# Mutating a minibinder against a Paracoccus META domain-containing protein

The target, a META domain-containing protein from Paracoccus: MLRYRNTIITLAALSLMSACAANGTGSAGKPPVGNYLVVSIDGNSAPSGTTMQIGEDHRVSGKGPCNMYGGQITETNGALTIIGVSQTRMACLEPARAAGDARFATALQSVTSYRSLSDKGGIALIDTEGKERLRLQPGQE

The starting binder, 77 residues long: MEEQEYEDHTVRREIVGGRLVLRLRFKSREKAEEFLNNVFDPEYQKFLKELAGDKPSADVYIYDEKGRLVAEVEFHN

Folding the sequences together gives this model.
Amino acid sequence: MLRYRNTIITLAALSLMSACAANGTGSAGKPPVGNYLVVSIDGNSAPSGTTMQIGEDHRVSGKGPCNMYGGQITETNGALTIIGVSQTRMACLEPARAAGDARFATALQSVTSYRSLSDKGGIALIDTEGKERLRLQPGQE
Amino acid sequence: MEEQEYEDHTVRREIVGGRLVLRLRFKSREKAEEFLNNVFDPEYQKFLKELAGDKPSADVYIYDEKGRLVAEVEFHN
């Protein structure tokens, strides 16, 4: 019952999103400054505690699936690139978190644009093929 | 091999197997852990970029005062 109703509601929301998909939001090509939770990596739920801080200097940093990370957002001709993606090399208690770190770093390096989501302050980071590589929600402290 | 001394640590810059290696040895474990915890802050990243120079990346090794490895960072310039 809940899955059925939620699916229908999601489909209706998808219809509204398709009607508005052409409209860009946010500033000139760079995602808004803020503290985010990473909720999805390549369409799969991100491990708990995965974060992204986007600073006024356009650096990104935070906790990946296992290791800490950082990088720099740049923009050339309207396309984003996250360069200098650096990570700590701590032993991960779970192999899935180690694999998650690798996928997260790959996703970061593939990003070329972002899109504001209808969620309050949510954003998606998108690659050149239009694929959502990361989904962010506003975080808290 | 290049070695520079700073207030709370020393830095050794080496090329090992064609890769840049930065070895930071701190005068206390507390300082080494502080560096690690803040390594992605802008000032710390600027410091690493200056140490790396034109190299595209570096393996950064962080040691405490007894020379024990605290952490590694895969740094990309």

The binder's fifth strand pairs with the target strand that runs through Gln87, and nearby acidic side chains meet target Arg89. Binder Phe40 rests on a patch around target Met68 and Tyr69, while the second helix leans on target Arg59.

All structures and effects here come from computer modelling, and none has been confirmed by experiment. Each mutant is built on and compared with the baseline, the best design so far. Mutated residues always belong to the binder.

## Methionine in place of Gln45

Gln45, in the second helix, lies against target Arg59. How does methionine fare there?

Prediction: The mutation is predicted to strengthen binding and enters the baseline. Met45 keeps the contact, and binder Phe40 now also reaches target Thr88. A flexible, nonpolar side chain probably suits the hydrocarbon stretch of the arginine.

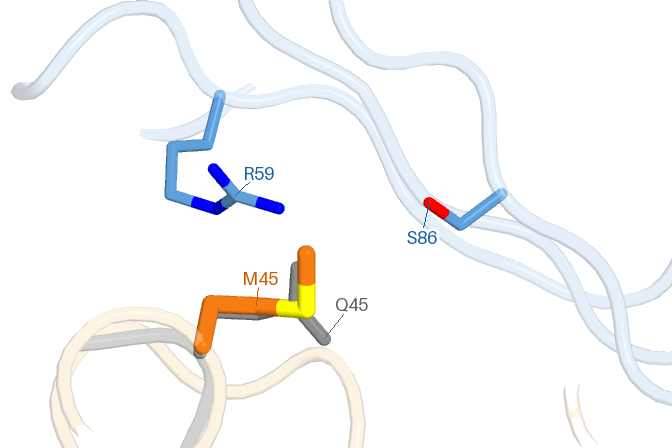
Methionine in place of Gln45 beside target Arg59 and Ser86, with the old side chain gray, the new one orange and target residues blue. Dashes in these pictures mark polar contacts in a single prediction; the discussion ignores those that don't recur across predictions.

## Proline in place of Phe40, glutamate in place of Asp59

Phe40, in a loop, covers target Met68, Tyr69, Gly70 and Ser86 through Thr88. Binder Asp59 forms a salt bridge with target Arg89. What follows from changing both?

Prediction: Predicted affinity falls sharply, and the model cannot place the binder reliably. Glutamate keeps the charge, so losing the aromatic ring seems the likelier cause.

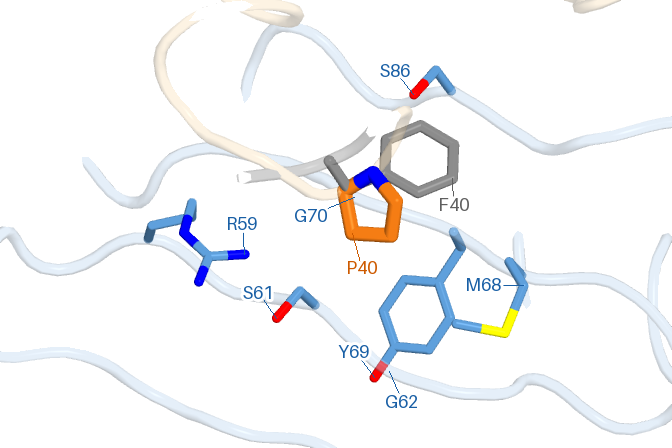
Proline in place of Phe40, near target Met68, Tyr69 and Gly70.

## Lysine in place of Arg19

Arg19, on the third strand, sits near the like charge of target Arg89. Does lysine make a difference?

Prediction: The mutant scores level with the baseline and is not kept. Lys19 has no lasting target contact, suggesting that this arginine matters little.

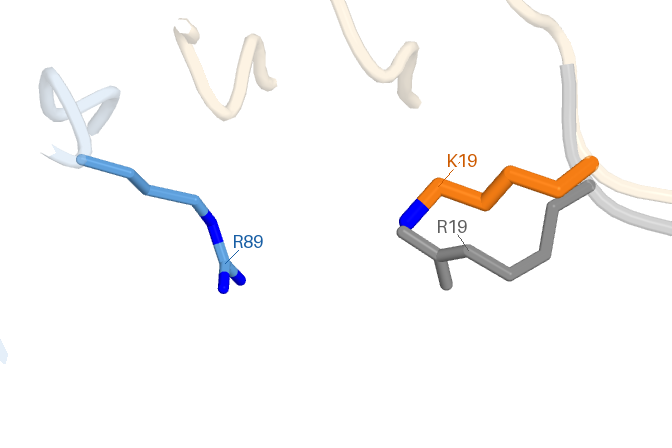
Lysine in place of Arg19, with target Arg89.

## Phenylalanine in place of Leu36, leucine in place of Phe40, tryptophan in place of Phe75

Leu36, in the first helix, touches target Met68 beside Phe40's patch, and Phe75 grazes target Ser86. What does reshuffling these hydrophobic residues do?

Prediction: It is predicted to weaken binding greatly, leaving no dependable pose. Leucine may cover the patch poorly, or the larger rings may crowd their neighbours.

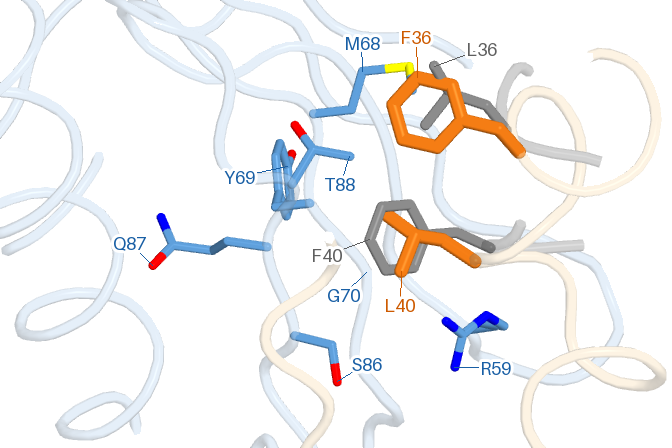
Leucine in place of Phe40 and phenylalanine in place of Leu36, near target Met68, Tyr69 and Thr88.

## Glutamate in place of Arg19, threonine in place of Val73, leucine in place of Glu74

Arg19 is near target Arg89, and Val73 brushes target Gln87 and Thr88. Glu74 pairs its backbone with target Gln87 and its charge with Arg89. How does this combination score?

Prediction: It scores far below the baseline, with the binder's position uncertain. Leucine cannot form Glu74's salt bridge, and an acid at 19 may be no substitute. The polar threonine could also contribute.

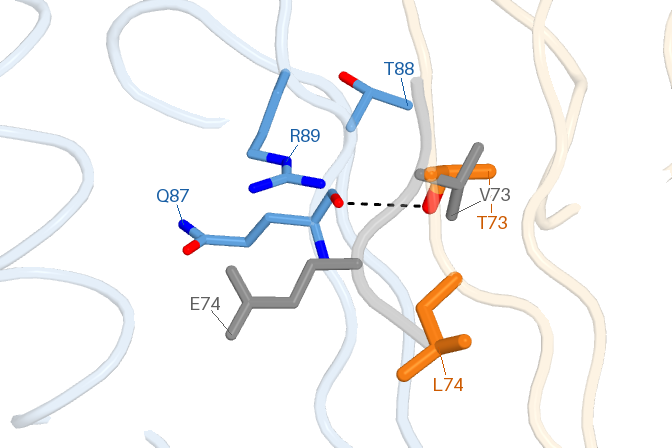
Leucine in place of Glu74 and threonine in place of Val73, along target Gln87, Thr88 and Arg89.

## Glutamate in place of Met45, arginine in place of His76

Met45 lies on target Arg59. His76 rests on target Gly84 and Val85, its backbone hydrogen-bonded to Ser86. What do charged replacements bring?

Prediction: Predicted affinity falls. Arg76 keeps the histidine's contacts, but Glu45 hardly reaches target Arg59, and binder Leu36 and Phe40 lose target Met68 and Thr88, respectively. Packing at 45 may be worth more than an opposite charge.

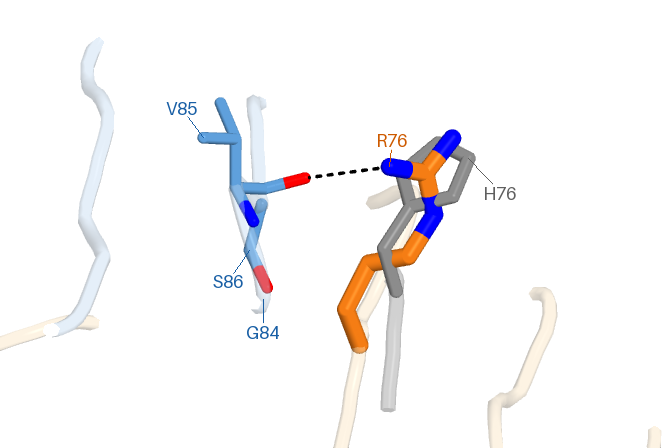
Arginine in place of His76, beside target Gly84, Val85 and Ser86.

## Alanine in place of Pro42, tyrosine in place of Phe75

Pro42, in the second helix, presses on target Arg59, and Phe75 just reaches target Ser86. What is the effect of this pair?

Prediction: The mutant scores above the baseline and replaces it. Ala42 only skims target Asp57 and Arg59, and Tyr75 remains marginal at Ser86, so the contacts do not explain the gain.

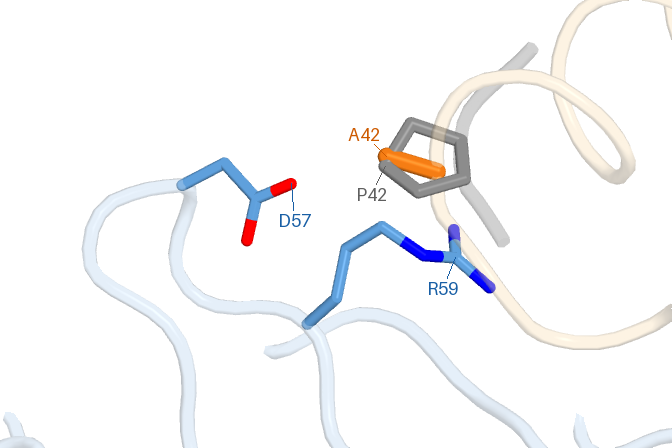
Alanine in place of Pro42, near target Asp57 and Arg59.

## Lysine in place of Arg19

Arg19 still neighbours target Arg89. What does lysine do in the updated baseline?

Prediction: Predicted affinity holds steady, and arginine stays. Lys19 remains near the target's positive charge, so the electrostatics presumably change little.

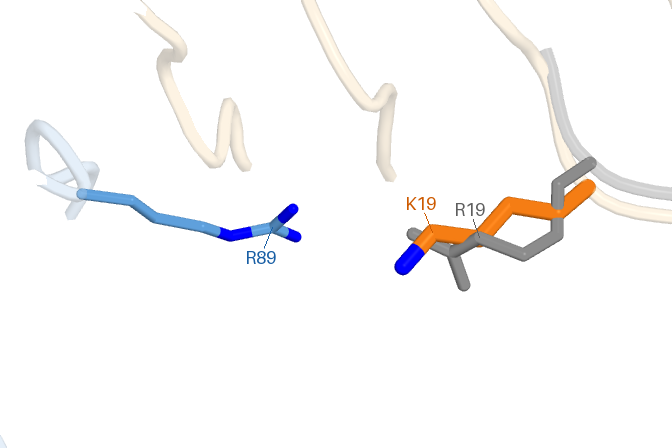
Lysine in place of Arg19, shown with target Arg89.

## Phenylalanine in place of Gln4 and His9, valine in place of Ala52

These residues, in the first two strands and the second helix, have no consistent target contact. Does greater hydrophobicity here matter?

Prediction: The mutations are predicted to strengthen binding, and all three carry forward. None of the new side chains holds a target contact either, so any benefit may be indirect, perhaps through the binder's fold.

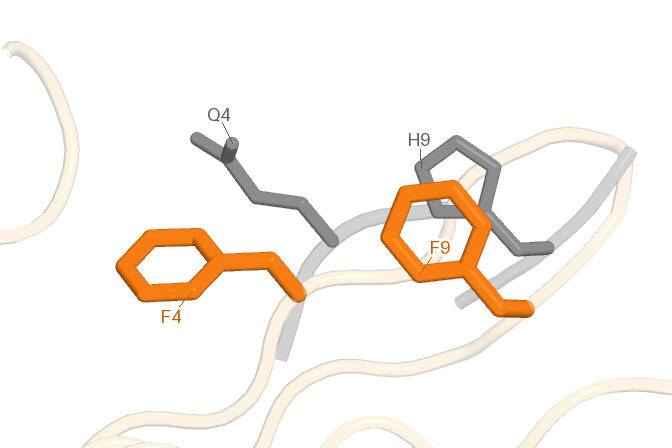
Phenylalanine in place of His9 and Gln4, with no target residue near enough to draw.

## Arginine in place of Asp59, glutamine in place of His76

Binder Asp59, on the fourth strand, pairs with target Arg89, while His76 meets target Gly84 through Ser86. How does the interface respond?

Prediction: The mutant scores below the baseline. Gln76 preserves the old contacts, but the new arginine puts positive charge beside target Arg89, and binder Glu72 loses its salt bridge and packing there. Repulsion is the likely cause.

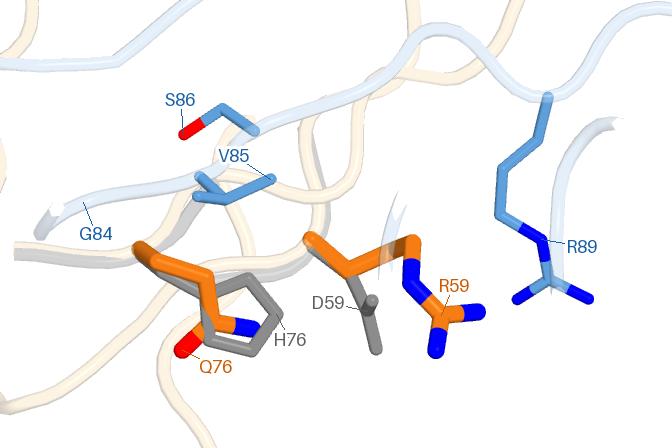
Glutamine in place of His76 and arginine in place of Asp59, with target Gly84, Val85, Ser86 and Arg89.

## Asparagine in place of Phe40, valine in place of Asp59, tryptophan in place of Tyr61

Phe40 covers its patch and now makes a backbone hydrogen bond to target Arg59. Binder Asp59 bridges to target Arg89, which Tyr61 grazes. What happens when all three change?

Prediction: Predicted affinity drops steeply, and no clear binding arrangement emerges. Removing both the ring and a salt bridge plausibly undermines two parts of the interface at once.

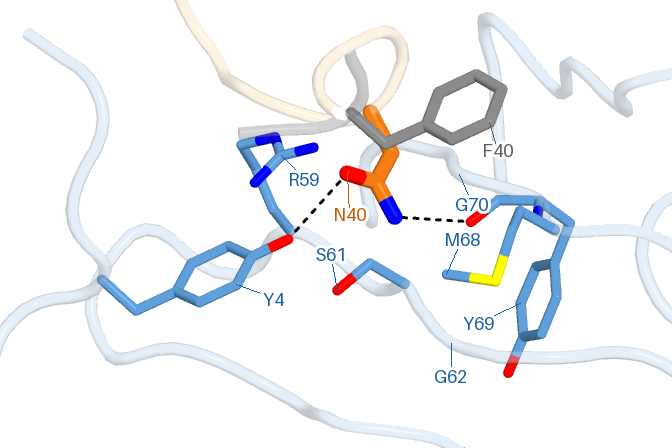
Asparagine in place of Phe40, near target Arg59, Met68, Tyr69 and Gly70.

## Tryptophan in place of Leu36, aspartate in place of Glu72

Leu36 lightly touches target Met68 and Thr88. Glu72 holds target Arg89 through backbone hydrogen bonding, packing and a salt bridge. How do a bigger side chain and a shorter acid fare?

Prediction: They are predicted to weaken binding substantially. Trp36 lies against target Met68, Thr88 and Met90, and Asp72 keeps the glutamate's interactions, but the binder moves. The bulky ring may push it out of position despite the added contact.

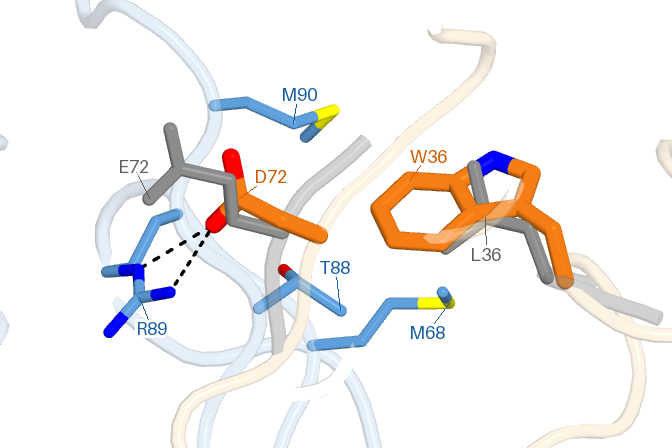
Aspartate in place of Glu72 and tryptophan in place of Leu36, with target Met68, Thr88, Arg89 and Met90.

## Serine in place of Ala42, aspartate in place of Glu72, isoleucine in place of Val73

Ala42 skims target Asp57 and Arg59, Glu72 grips target Arg89, and Val73 brushes target Gln87 and Thr88. What do these conservative mutations do?

Prediction: Predicted affinity declines. Ser42 hydrogen-bonds to target Asp57 and Ile73 settles on target Thr88, but the pose changes and Asp72 lacks the salt bridge. Both mutants with aspartate here shift and score lower, hinting that glutamate's length helps.

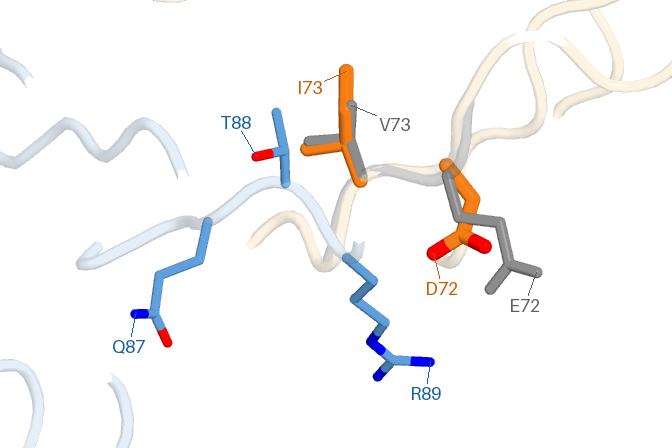
Aspartate in place of Glu72 and isoleucine in place of Val73, along target Gln87, Thr88 and Arg89.

## Aspartate in place of Arg19, leucine in place of Phe40, arginine in place of Glu72

Arg19 and Glu72 both lie near target Arg89, and Phe40 sits on the target's Met68 patch. What comes of swapping the charges and replacing the ring?

Prediction: The mutant lands far below the baseline, without a trustworthy pose. Arg72 would face a like charge, and leucine offers less surface than phenylalanine. Either could be responsible.

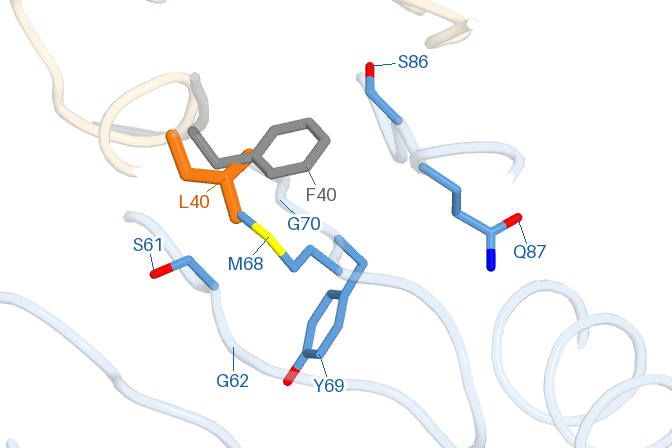
Leucine in place of Phe40, overlaid on the baseline's pose near target Met68, Tyr69 and Gly70.

## Methionine in place of Arg19, phenylalanine in place of Ala42, glycine in place of Tyr75

Arg19 is close to target Arg89, Ala42 skims target Asp57 and Arg59, and Tyr75 grazes target Ser86. How does this set score?

Prediction: Predicted affinity plunges, and the binder's placement becomes unreliable. Glycine may destabilize the pairing strand, while phenylalanine may be too large at 42.

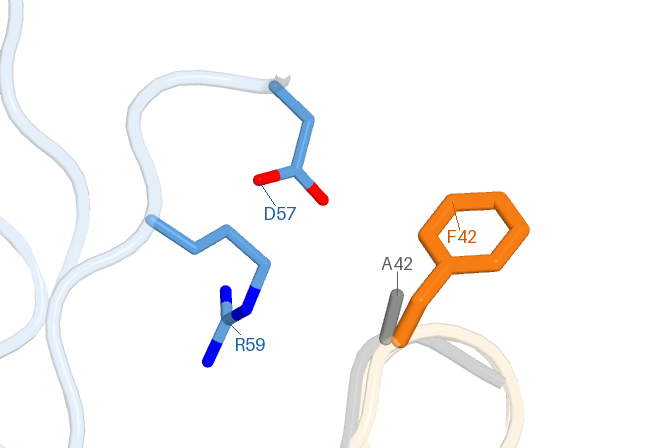
Phenylalanine in place of Ala42, overlaid on the baseline's pose beside target Asp57 and Arg59.

## Lysine in place of Arg19, leucine in place of Glu33

Arg19 neighbours target Arg89, while Glu33, in the first helix, has no regular target partner. Does this pairing change anything?

Prediction: Predicted binding is about the same, so the baseline stands. Lys19 preserves the nearby positive charge and Leu33 finds no partner, which probably leaves the interface as it was.

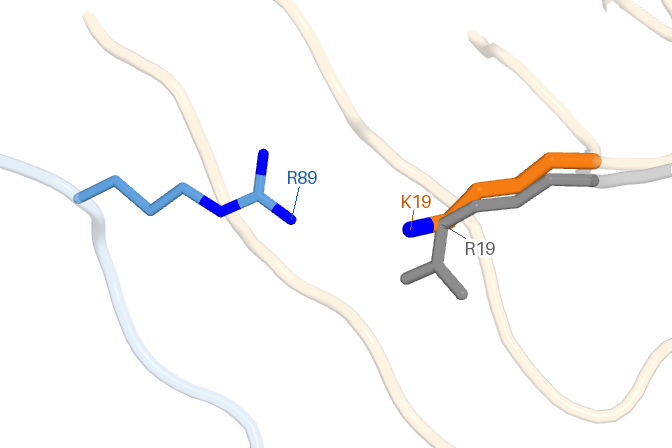
Lysine in place of Arg19, next to target Arg89.

## Alanine in place of Val39, arginine in place of Glu74

Val39, in a loop, just touches target Met68. Glu74 bonds to the backbone of target Gln87 and forms a salt bridge with Arg89. What results?

Prediction: The mutations are predicted to weaken binding severely, and the model settles on no convincing pose. Turning attraction to target Arg89 into repulsion is the likelier explanation, though Val39 may also support its loop.

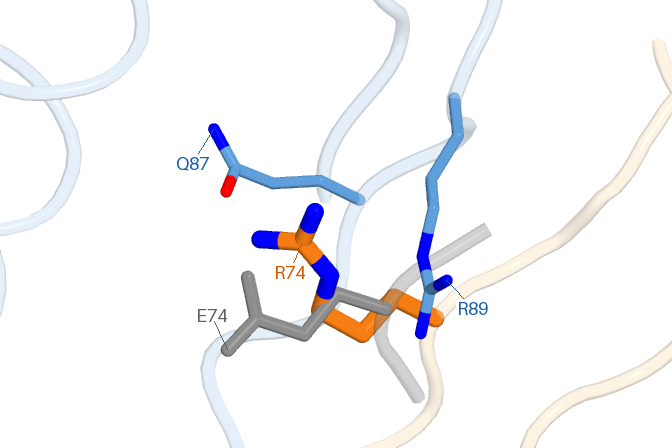
Arginine in place of Glu74, with target Gln87 and Arg89.

## Aspartate in place of Lys31, alanine in place of Tyr44

Neither Lys31, in the first helix, nor Tyr44, in the second, keeps a target contact. What do these shorter side chains do?

Prediction: Predicted affinity rises, and this mutant becomes the baseline. The pose shifts, with Asp31 against target Leu2 and Ala44 just reaching target Tyr4. Removing the tyrosine may make room for the target's N-terminal segment, although neither mutation is tested alone.

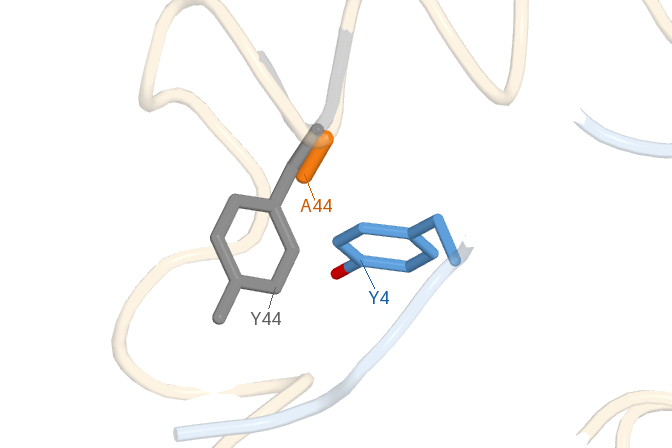
Alanine in place of Tyr44 near target Tyr4, with the old binder overlaid on the new pose.

## Methionine in place of Phe26, asparagine in place of Phe40

Phe26, on the third strand, now meets target Leu2, and Phe40 still covers its patch. How does the binder do without these rings?

Prediction: It scores far below the baseline and has no well-defined pose. A small polar amide probably cannot replace Phe40's broad packing, and methionine may loosen the contact with target Leu2.

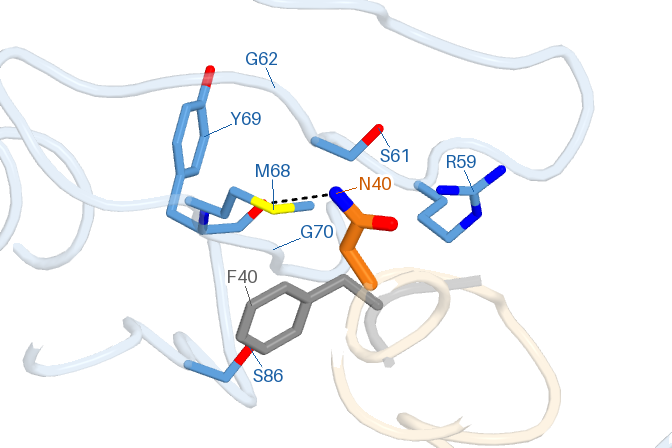
Asparagine in place of Phe40, beside target Met68, Tyr69, Gly70 and Ser86.

## The final design

The best design overall: MEEFEYEDFTVRREIVGGRLVLRLRFKSREDAEEFLNNVFDAEAMKFLKELVGDKPSADVYIYDEKGRLVAEVEYHN

It carries Phe4, Phe9, Asp31, Ala42, Ala44, Met45, Val52 and Tyr75. It scores far above the starting binder, and its interface is predicted with confidence.

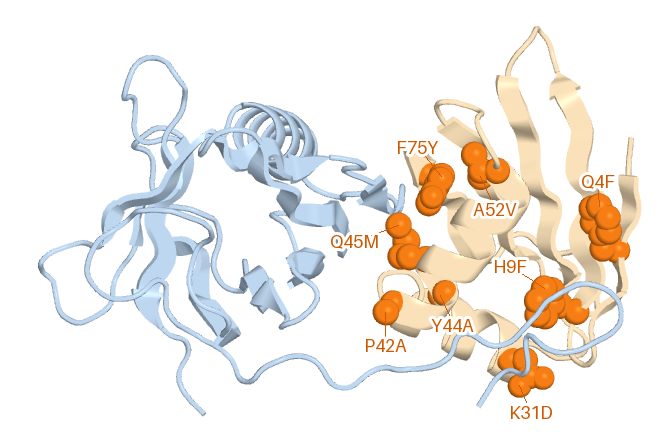
The whole final complex, with the target pale blue, the binder pale orange and side chains that differ from the start as orange spheres.

## What this target wants from a binder

The predictions favor phenylalanine at binder position 40, spread over target Met68 through Gly70 and Ser86 through Thr88. Every mutant lacking it scores far lower, though each carries other mutations too.

They also favor an intact pairing strand, with Glu72 and Glu74 making backbone hydrogen bonds to target Arg89 and Gln87, and His76 bonding to target Ser86. Acidic side chains suit the surroundings of target Arg89, where Glu72 retains its salt bridge in the final model. Methionine at 45, against target Arg59, is the only mutation with a predicted gain in isolation.

The final model also holds the target's N-terminal segment, largely through aromatic packing. Binder Phe26 and Phe35 meet target Leu2, and binder Phe9, Phe35 and Phe47 meet target Tyr4. Binder Asp8 and Glu34 hydrogen-bond to that segment's backbone.

On the evidence of combined mutations, the predictions argue against positive charge at binder positions 59, 72 and 74, a shorter acid at 72, large rings at 36 and 42, and glycine at 75. Position 19 accepts arginine or lysine about equally.